Designing a nanobody against a recombinase family protein

A phenylalanine near the end of the target chain presents its aromatic ring between an arginine and a histidine, at a site that also takes in helices and strands. The target is a recombinase family protein from Pseudomonadota, possibly a single domain of it, and the binder is a 126-residue nanobody. All structures and outcomes here are computed predictions of the interface, not measurements.

Target sequence: MAKIIGYARVSTNDQNLDLQIDALKKDGCTKRNIFLDKVSGTKKDRPGLEACLAILEPGDTLLVSRRFH

Starting nanobody: QVQLVESGGGPVEAGGSLRLSCAASGRTEEIEIMAWFRQAPGKEREFLSVLFWDTGDTSIADSVKGRFTMSRDPAKITVYLQMNGLKPEDTAVYYCAALKEDLEKRPTSLSLVMDWGQGTQVTVSS

The two are predicted to dock like this:
């Protein structure tokens, strides 16, 4: 069965986190399949995205609440 | 669909270098990111690097940081993995992947789907 994996990149302001999680859930993602990265002015590391990509298989869907710009 | 063709693998002596290439063709306009992975026999697939197509920004896994770098040719839909200081434990099949926007819309999210290449073998002898 194909998986739906969710990814959000969030600010240090946690008020937006719940909204992004809720949006991903509405689009079919379970909470255990949601991965997060924090926006940092000096850090480019994205361990949450790396975790998503490590488990993503052909046929799976990756849902993003924001674009990767 | 996007077709991905990896090349540049082969045998190499420890301490040596290789540059892998991945050319994308087909419906490439929807590509958001491209990535490199590897899988050694009997092991799980390992994430190596990701490149964001719009900006050219990259991220490299800690296990290979300082030895591997990812880049692109801005005139083509092609990405590269430069591998330096190769070790026998780097022996694996190396895969290119592209995540592209799915045509199926979602109410609140951008939906991406992954295409994979067939892989290219890298064999590092001691």
């Amino acid at each position: 069965m194909a998986k739906i994996i969710g990814y959000a990149r969030v600010s240090t302001n946690d008020q937006n986190l719940d909204l992004q999680i809720d949006a991903l859930k509405k689009d079919g993602c379970t909470k255990r399949n949601i991965f997060l990265d924090k926006v940092s002015g000096t850090k480019k590391d994205r361990p949450g995205l790396e975790a998503c990509l490590a488990i993503l298989e052909p046929g799976d869907t990756l849902l993003v609440s924001r674009r990767f710009h | 669909q996007v077709q991905l063709v990896e090349s540049g693998g082969g045998p190499v002596e420890a301490g040596g270098s290789l540059r892998l290439s991945c050319a994308a063709s087909g419906r490439t306009e929807e590509i958001e990111i491209m990535a490199w992975f590897r899988q050694a026999p009997g092991k799980e697939r390992e994430f190596l690097s990701v490149l964001f197509w719009d900006t050219g920004d990259t991220s490299i896994a800690d296990s290979v940081k300082g030895r591997f770098t990812m880049s692109r040719d801005p005139a083509k839909i092609t990405v590269y993995l430069q591998m330096n200081g190769l070790k026998p434990e780097d022996t694996a099949v190396y895969y290119c992947a592209a995540l592209k926007e799915d045509l199926e819309k979602r109410p609140t999210s951008l939906s991406l789907v992954m295409d994979w290449g067939q892989g290219t073998q890298v064999t590092v002898s001691s």

Numbering is sequential along each chain, with no antibody scheme. In the starting model, the nanobody's third binding loop, CDR3, pairs its backbone with target strand residues L62 and V64. Its framework and other loops, CDR1 and CDR2, cover the target's helix around L53 and that phenylalanine, F68. Each candidate edits the parent, meaning the best design so far, and is compared with it.

After E32N/V50K/L110D/S111D, does binding go down? Prediction: yes, it falls sharply, and the parent stays. The model cannot place this candidate reliably. In the parent, binder V50 rests against target L53, and binder L110 against target V64. Putting charges on these hydrophobic spots is plausibly costly, but no single edit can be blamed.

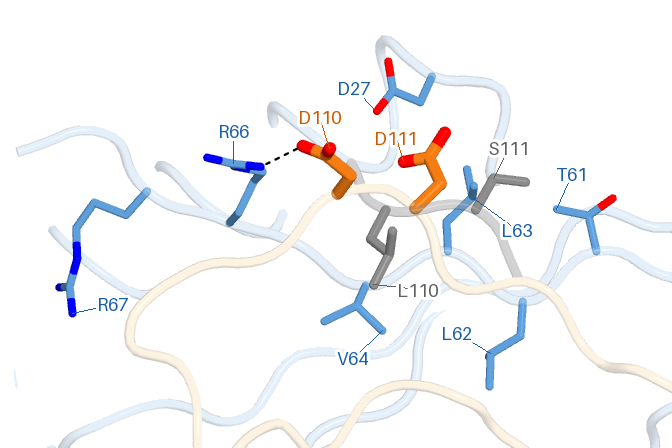
L110D and S111D beside target T61, L62, L63 and V64, with old side chains gray, new ones orange and target residues blue. In every panel, a dashed line is a polar contact in that particular model; only those that persist from model to model count as bonds in the text.

Does F52I reduce affinity for the target? Prediction: no, affinity seems to increase, and this candidate becomes the parent. In CDR2, phenylalanine touches target R46, L49 and F68, while isoleucine keeps R46 and F68. Binder S59 gains a hydrogen bond to the target's R46 backbone, and binder E32 now meets target F68. The smaller hydrophobic side chain may let its neighbours settle closer.

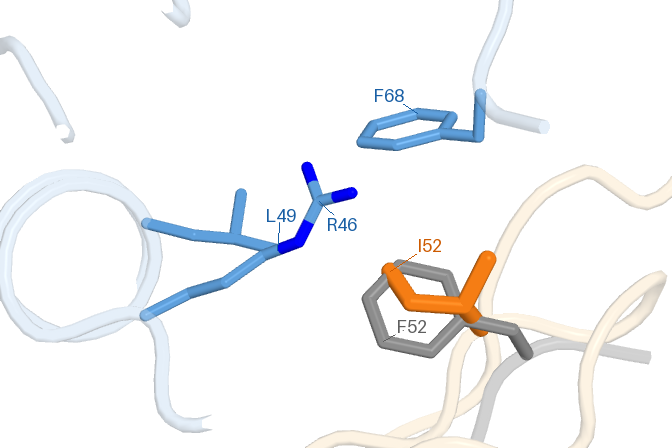
F52I with target R46, L49 and F68.

Is L112S an upgrade over the parent? Prediction: no, it is a large downgrade and is dropped. This CDR3 position keeps its backbone hydrogen bond with target L62, but serine loses leucine's packing against that residue. Binder L99 also leaves target L53 and L56 and meets F68. Backbone pairing apparently needs the support of a hydrophobic side chain here.

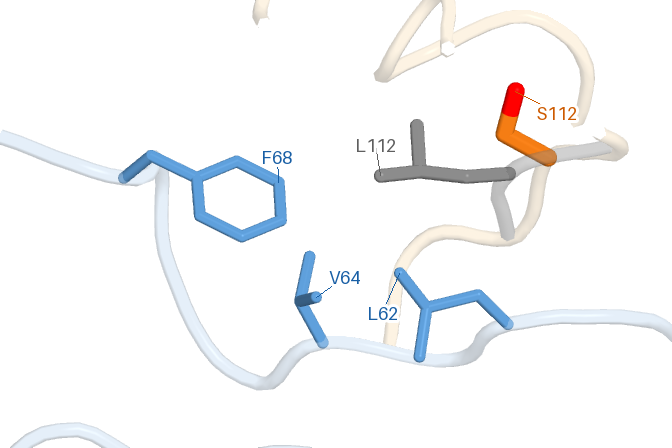
L112S with target L62, V64 and F68.

What would you expect S59A/S109P/L110I/L112I to do to binding, if anything? Prediction: probably weaken it, so the parent stays. Binder A59 loses serine's hydrogen bonds to target R46 and E50, and binder P109 trades hydrogen bonds to target D27 for packing against A23, L24 and D27. Both isoleucines preserve the strand pairing. The lost polar contacts may outweigh the added packing, though the edits' effects cannot be separated.

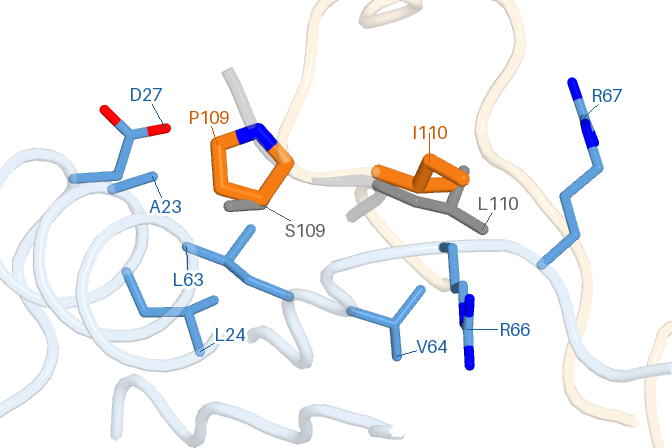
S109P and L110I with target A23, L24, D27, V64, R66 and R67.

With L112F, does binding go down? Prediction: yes, it goes down, and leucine stays. The ring reaches target V64 and F68 but stops packing against L62, although the backbone bond survives. Farther off, binder I33 loses contact with target L53. Since serine also loses here, the position seems to need leucine's size and shape as well as its hydrophobicity.

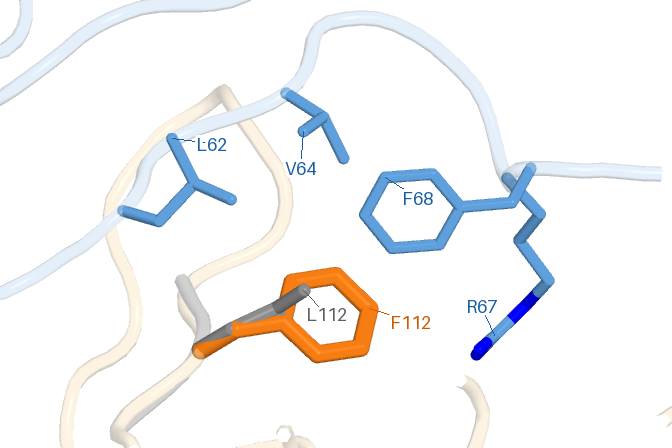
L112F with target L62, V64, R67 and F68.

Does P107Y reduce the binder's affinity? Prediction: no, affinity seems to rise, and the edit is carried forward. Proline in CDR3 touches only target D27, whereas tyrosine also spreads over I4, T61 and L63 on the target's strands. Binder T108 adds a hydrogen bond to target D27. The broad ring probably covers a largely nonpolar surface beyond proline's reach.

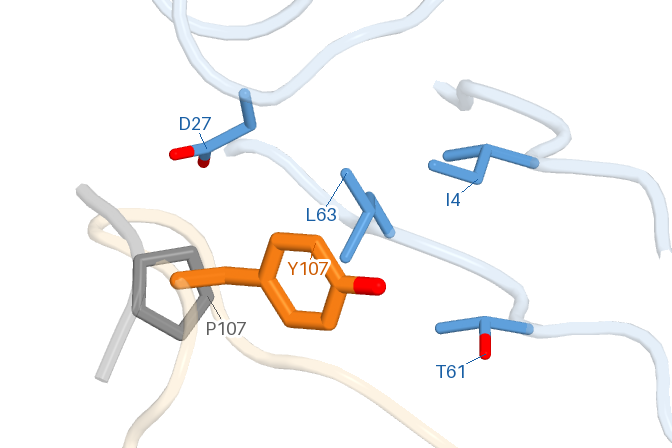
P107Y with target I4, D27, T61 and L63.

Is V113K an upgrade for binding? Prediction: no, it is a sideways move, and the parent stays. Valine in CDR3 only grazes target D60 and T61. Lysine forms hydrogen bonds with target T61 and the G59 backbone. These may merely replace bonds to water, leaving little net gain.

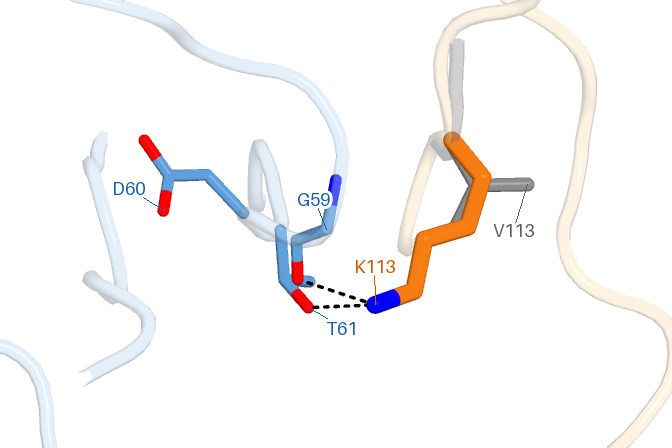
V113K with target G59, D60 and T61.

What would you expect from L110P for binding strength? Prediction: probably no change, so the parent is retained. Like leucine, proline lies against target V64 and R67 and keeps the backbone bond with V64. Proline has no amide hydrogen, so that bond presumably uses its carbonyl oxygen. Binder E32 gains a hydrogen bond to the target's F68 backbone, without evident benefit.

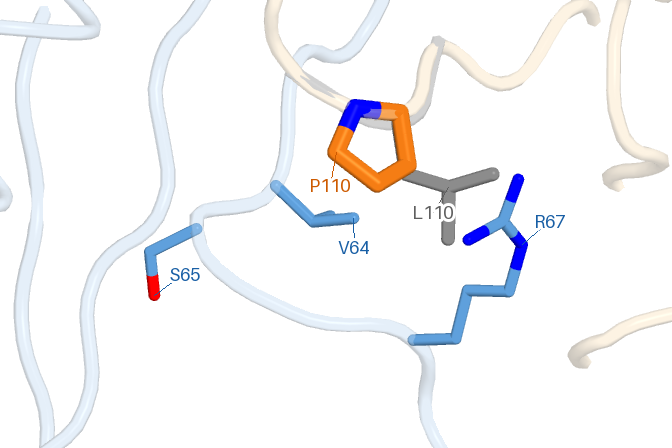
L110P with target V64, S65 and R67.

After E32D/I52V/D57P/S111N, does binding drop? Prediction: yes, it drops a long way, and the edits are discarded. Binder D32 loses glutamate's salt bridge to target R67, and binder P57 loses aspartate's bridge to target K44. Binder positions 32 and 52 both let go of target F68, while N111 gains contact with target L63. Shorter side chains and a removed charge could explain the loss, but their shares are unknown.

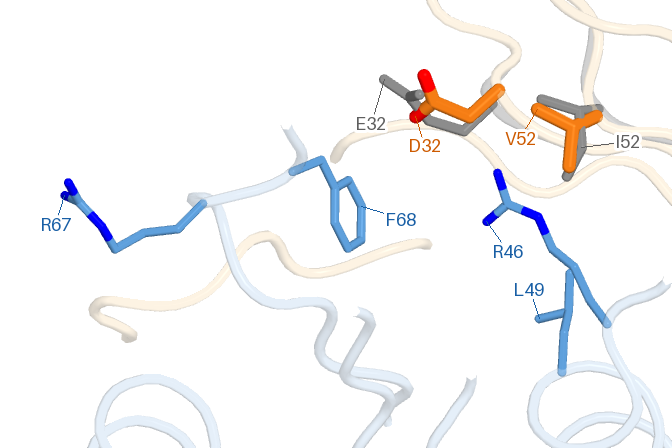
I52V and E32D with target R46, L49, R67 and F68.

Does S111V reduce affinity? Prediction: yes, affinity seems to decrease, and serine stays. Serine sits in the strand-pairing stretch of CDR3 and only brushes target T61, L62 and L63. Valine packs against target L63, which looks like a gain, so the contacts do not explain this result.

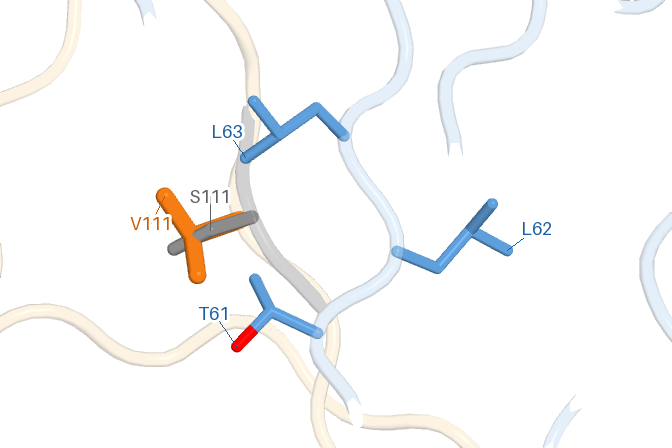
S111V with target T61, L62 and L63.

Is E32D/I33W/T55H/S109Y an upgrade over the parent? Prediction: no, it is a severe downgrade and is set aside. No dependable bound arrangement emerges, so the new contacts are unknown. In the parent, binder I33 nestles among target L49, L53 and F68, while binder E32, T55 and S109 meet target R67, H69 and D27, respectively. Crowding by the larger rings is one possible cause, and a broken salt bridge to R67 is another.

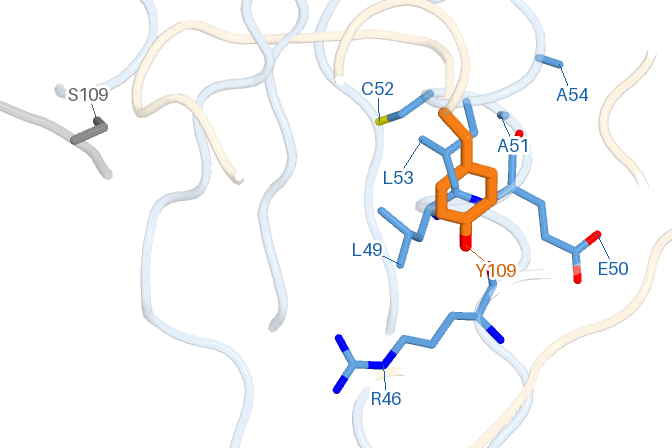
S109Y, with the candidate laid onto the parent's pose and target R46, L49, E50, L53 and A54 drawn.

What would you expect I33L/L110P/V113K/M114A to do to binding? Prediction: probably strengthen it, and all these edits pass into the new parent. Binder L33 keeps target L49 and F68 but releases L53. Binder P110 preserves the strand pairing, and K113 bonds to the target's G59 backbone. Binder A114 gives up most of methionine's contact with target L56, which binder W116 now reaches. L110P and V113K are each neutral alone, so the gain may come from I33L, M114A or the combination.

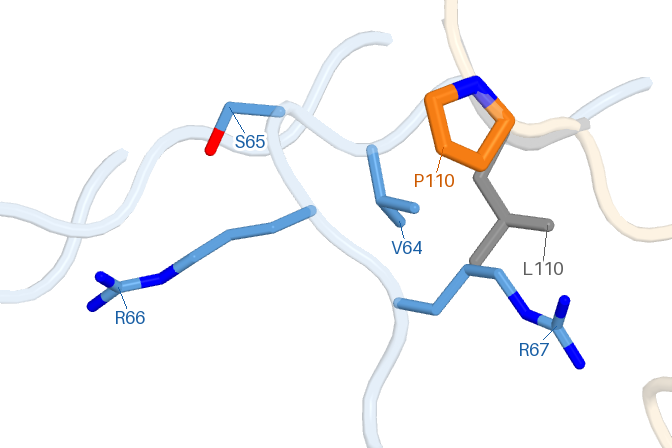
L110P with target V64, S65, R66 and R67.

Following L33R, does binding go down? Prediction: yes, steeply, so leucine remains. Arginine in CDR1 still touches target F68 but loses L49. Binder V50 also loses target L49, and binder E32 loses its bond to the target's F68 backbone. A long, charged side chain probably suits this hydrophobic patch poorly and unsettles its neighbours.

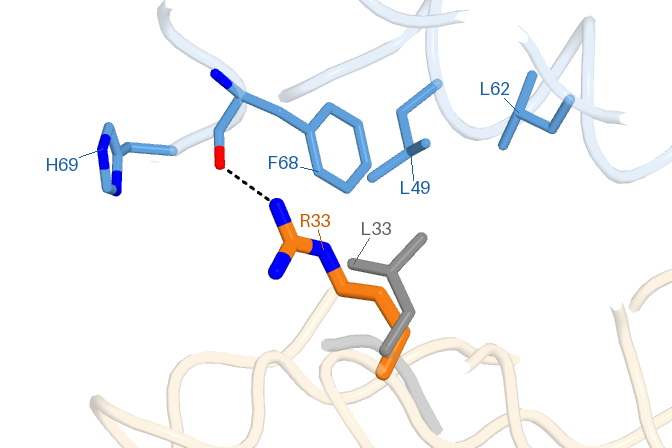
L33R with target L49, L62, F68 and H69.

Does K113N lower affinity for the target? Prediction: no, affinity seems steady, and lysine is kept. Asparagine replaces lysine's bond to target G59 and its packing against T61 with a hydrogen bond to T61. The exact contact made here appears to matter little.

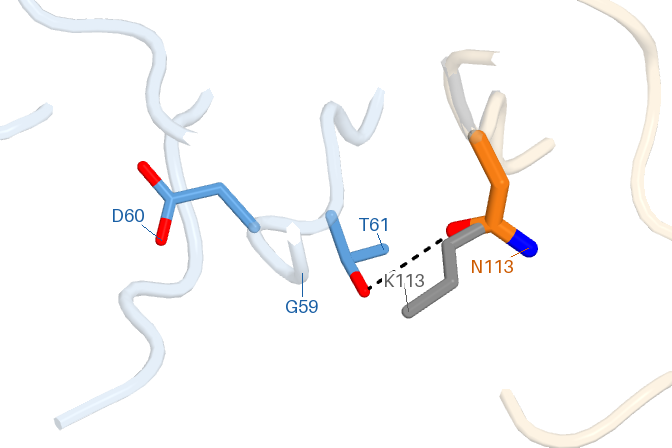
K113N with target G59, D60 and T61.

Is S109L an upgrade for binding? Prediction: no, it is a sideways step, and the parent stands. Leucine in CDR3 loses serine's side-chain hydrogen bond to target D27, keeps the one from its backbone, and adds packing against target A23 and L24. The nonpolar contact may roughly repay the lost bond.

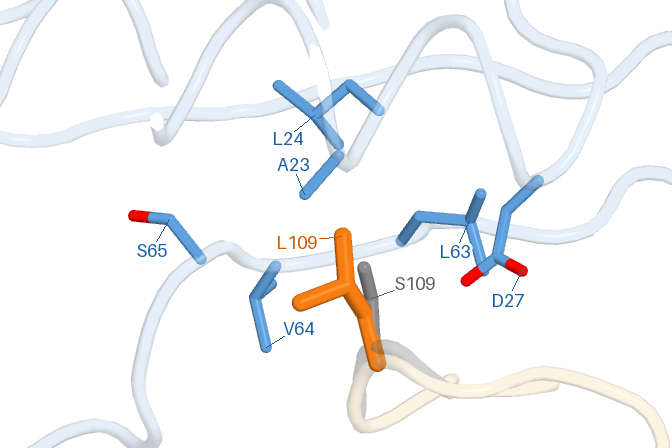
S109L with target A23, L24 and D27.

What, if anything, would K113R do to binding strength? Prediction: probably nothing, so lysine stays. Arginine bonds to target T61 instead of the G59 backbone. Valine, lysine, asparagine and arginine all come out about level in their comparisons, suggesting that this binder position contributes little.

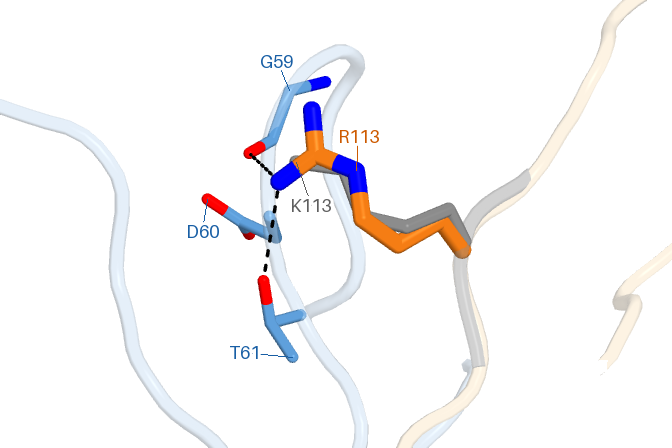
K113R with target G59, D60 and T61.

After S111P, does binding go down? Prediction: no, it stays level, and the parent is unchanged. Proline, like serine, only skims target T61, L62 and L63. Nearby, binder L112 trades target F68 for V64, and binder Y107 loses target T61. Both tolerated residues at position 111 make little contact, which hints that pressing on target L63 from here is unhelpful.

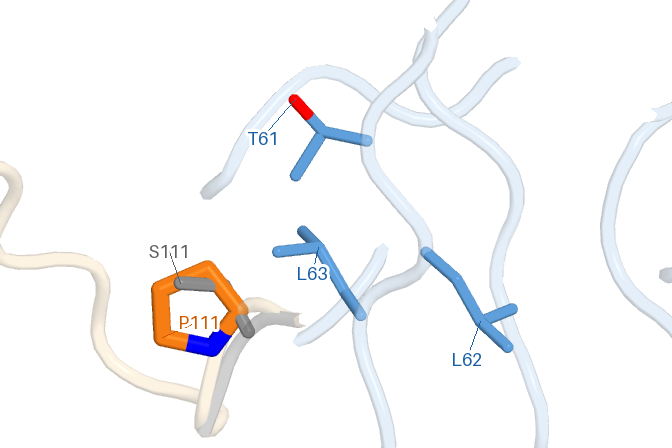
S111P with target T61, L62 and L63.

The best design overall carries I33L/F52I/P107Y/L110P/V113K/M114A. It is predicted to bind far better than the starting nanobody, and its interface is modelled with confidence.

Final sequence: QVQLVESGGGPVEAGGSLRLSCAASGRTEEIELMAWFRQAPGKEREFLSVLIWDTGDTSIADSVKGRFTMSRDPAKITVYLQMNGLKPEDTAVYYCAALKEDLEKRYTSPSLKADWGQGTQVTVSS

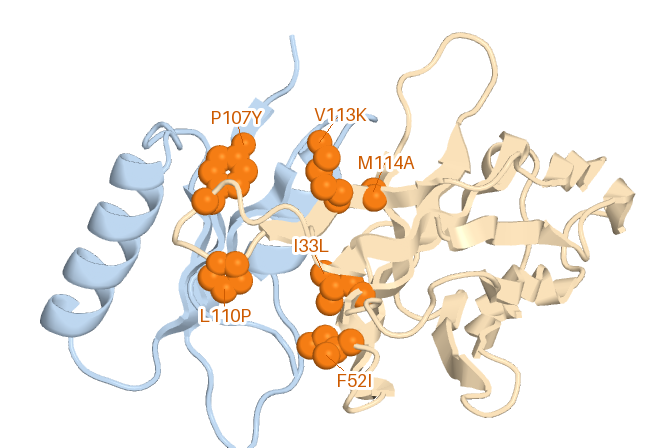
The whole final complex, with the target pale blue, the binder pale orange and side chains that differ from the start as orange spheres.

Against this target, the predictions favor a CDR3 that pairs its backbone with target L62 and V64 and supports that pairing with well-fitted side chains. On the binder, this means leucine at 112, tyrosine at 107 to cover target I4, T61 and L63, and either leucine or proline at 110. Around target F68, they favor medium-sized aliphatic residues at binder positions 33 and 52, while binder F37, F47, V50 and L99 cover target L53.

The favored design also keeps polar links from binder E32 to target R67, D57 to target K44, S59 to target E50, and T108 and S109 to target D27, though their separate worth is mostly untested. Binder position 113 accepts varied side chains, and 109 takes serine or leucine. The predictions argue against arginine at 33, serine or phenylalanine at 112, and valine at 111, and more tentatively against combined edits that put charge on hydrophobic contacts, add several bulky rings or strip away the polar links.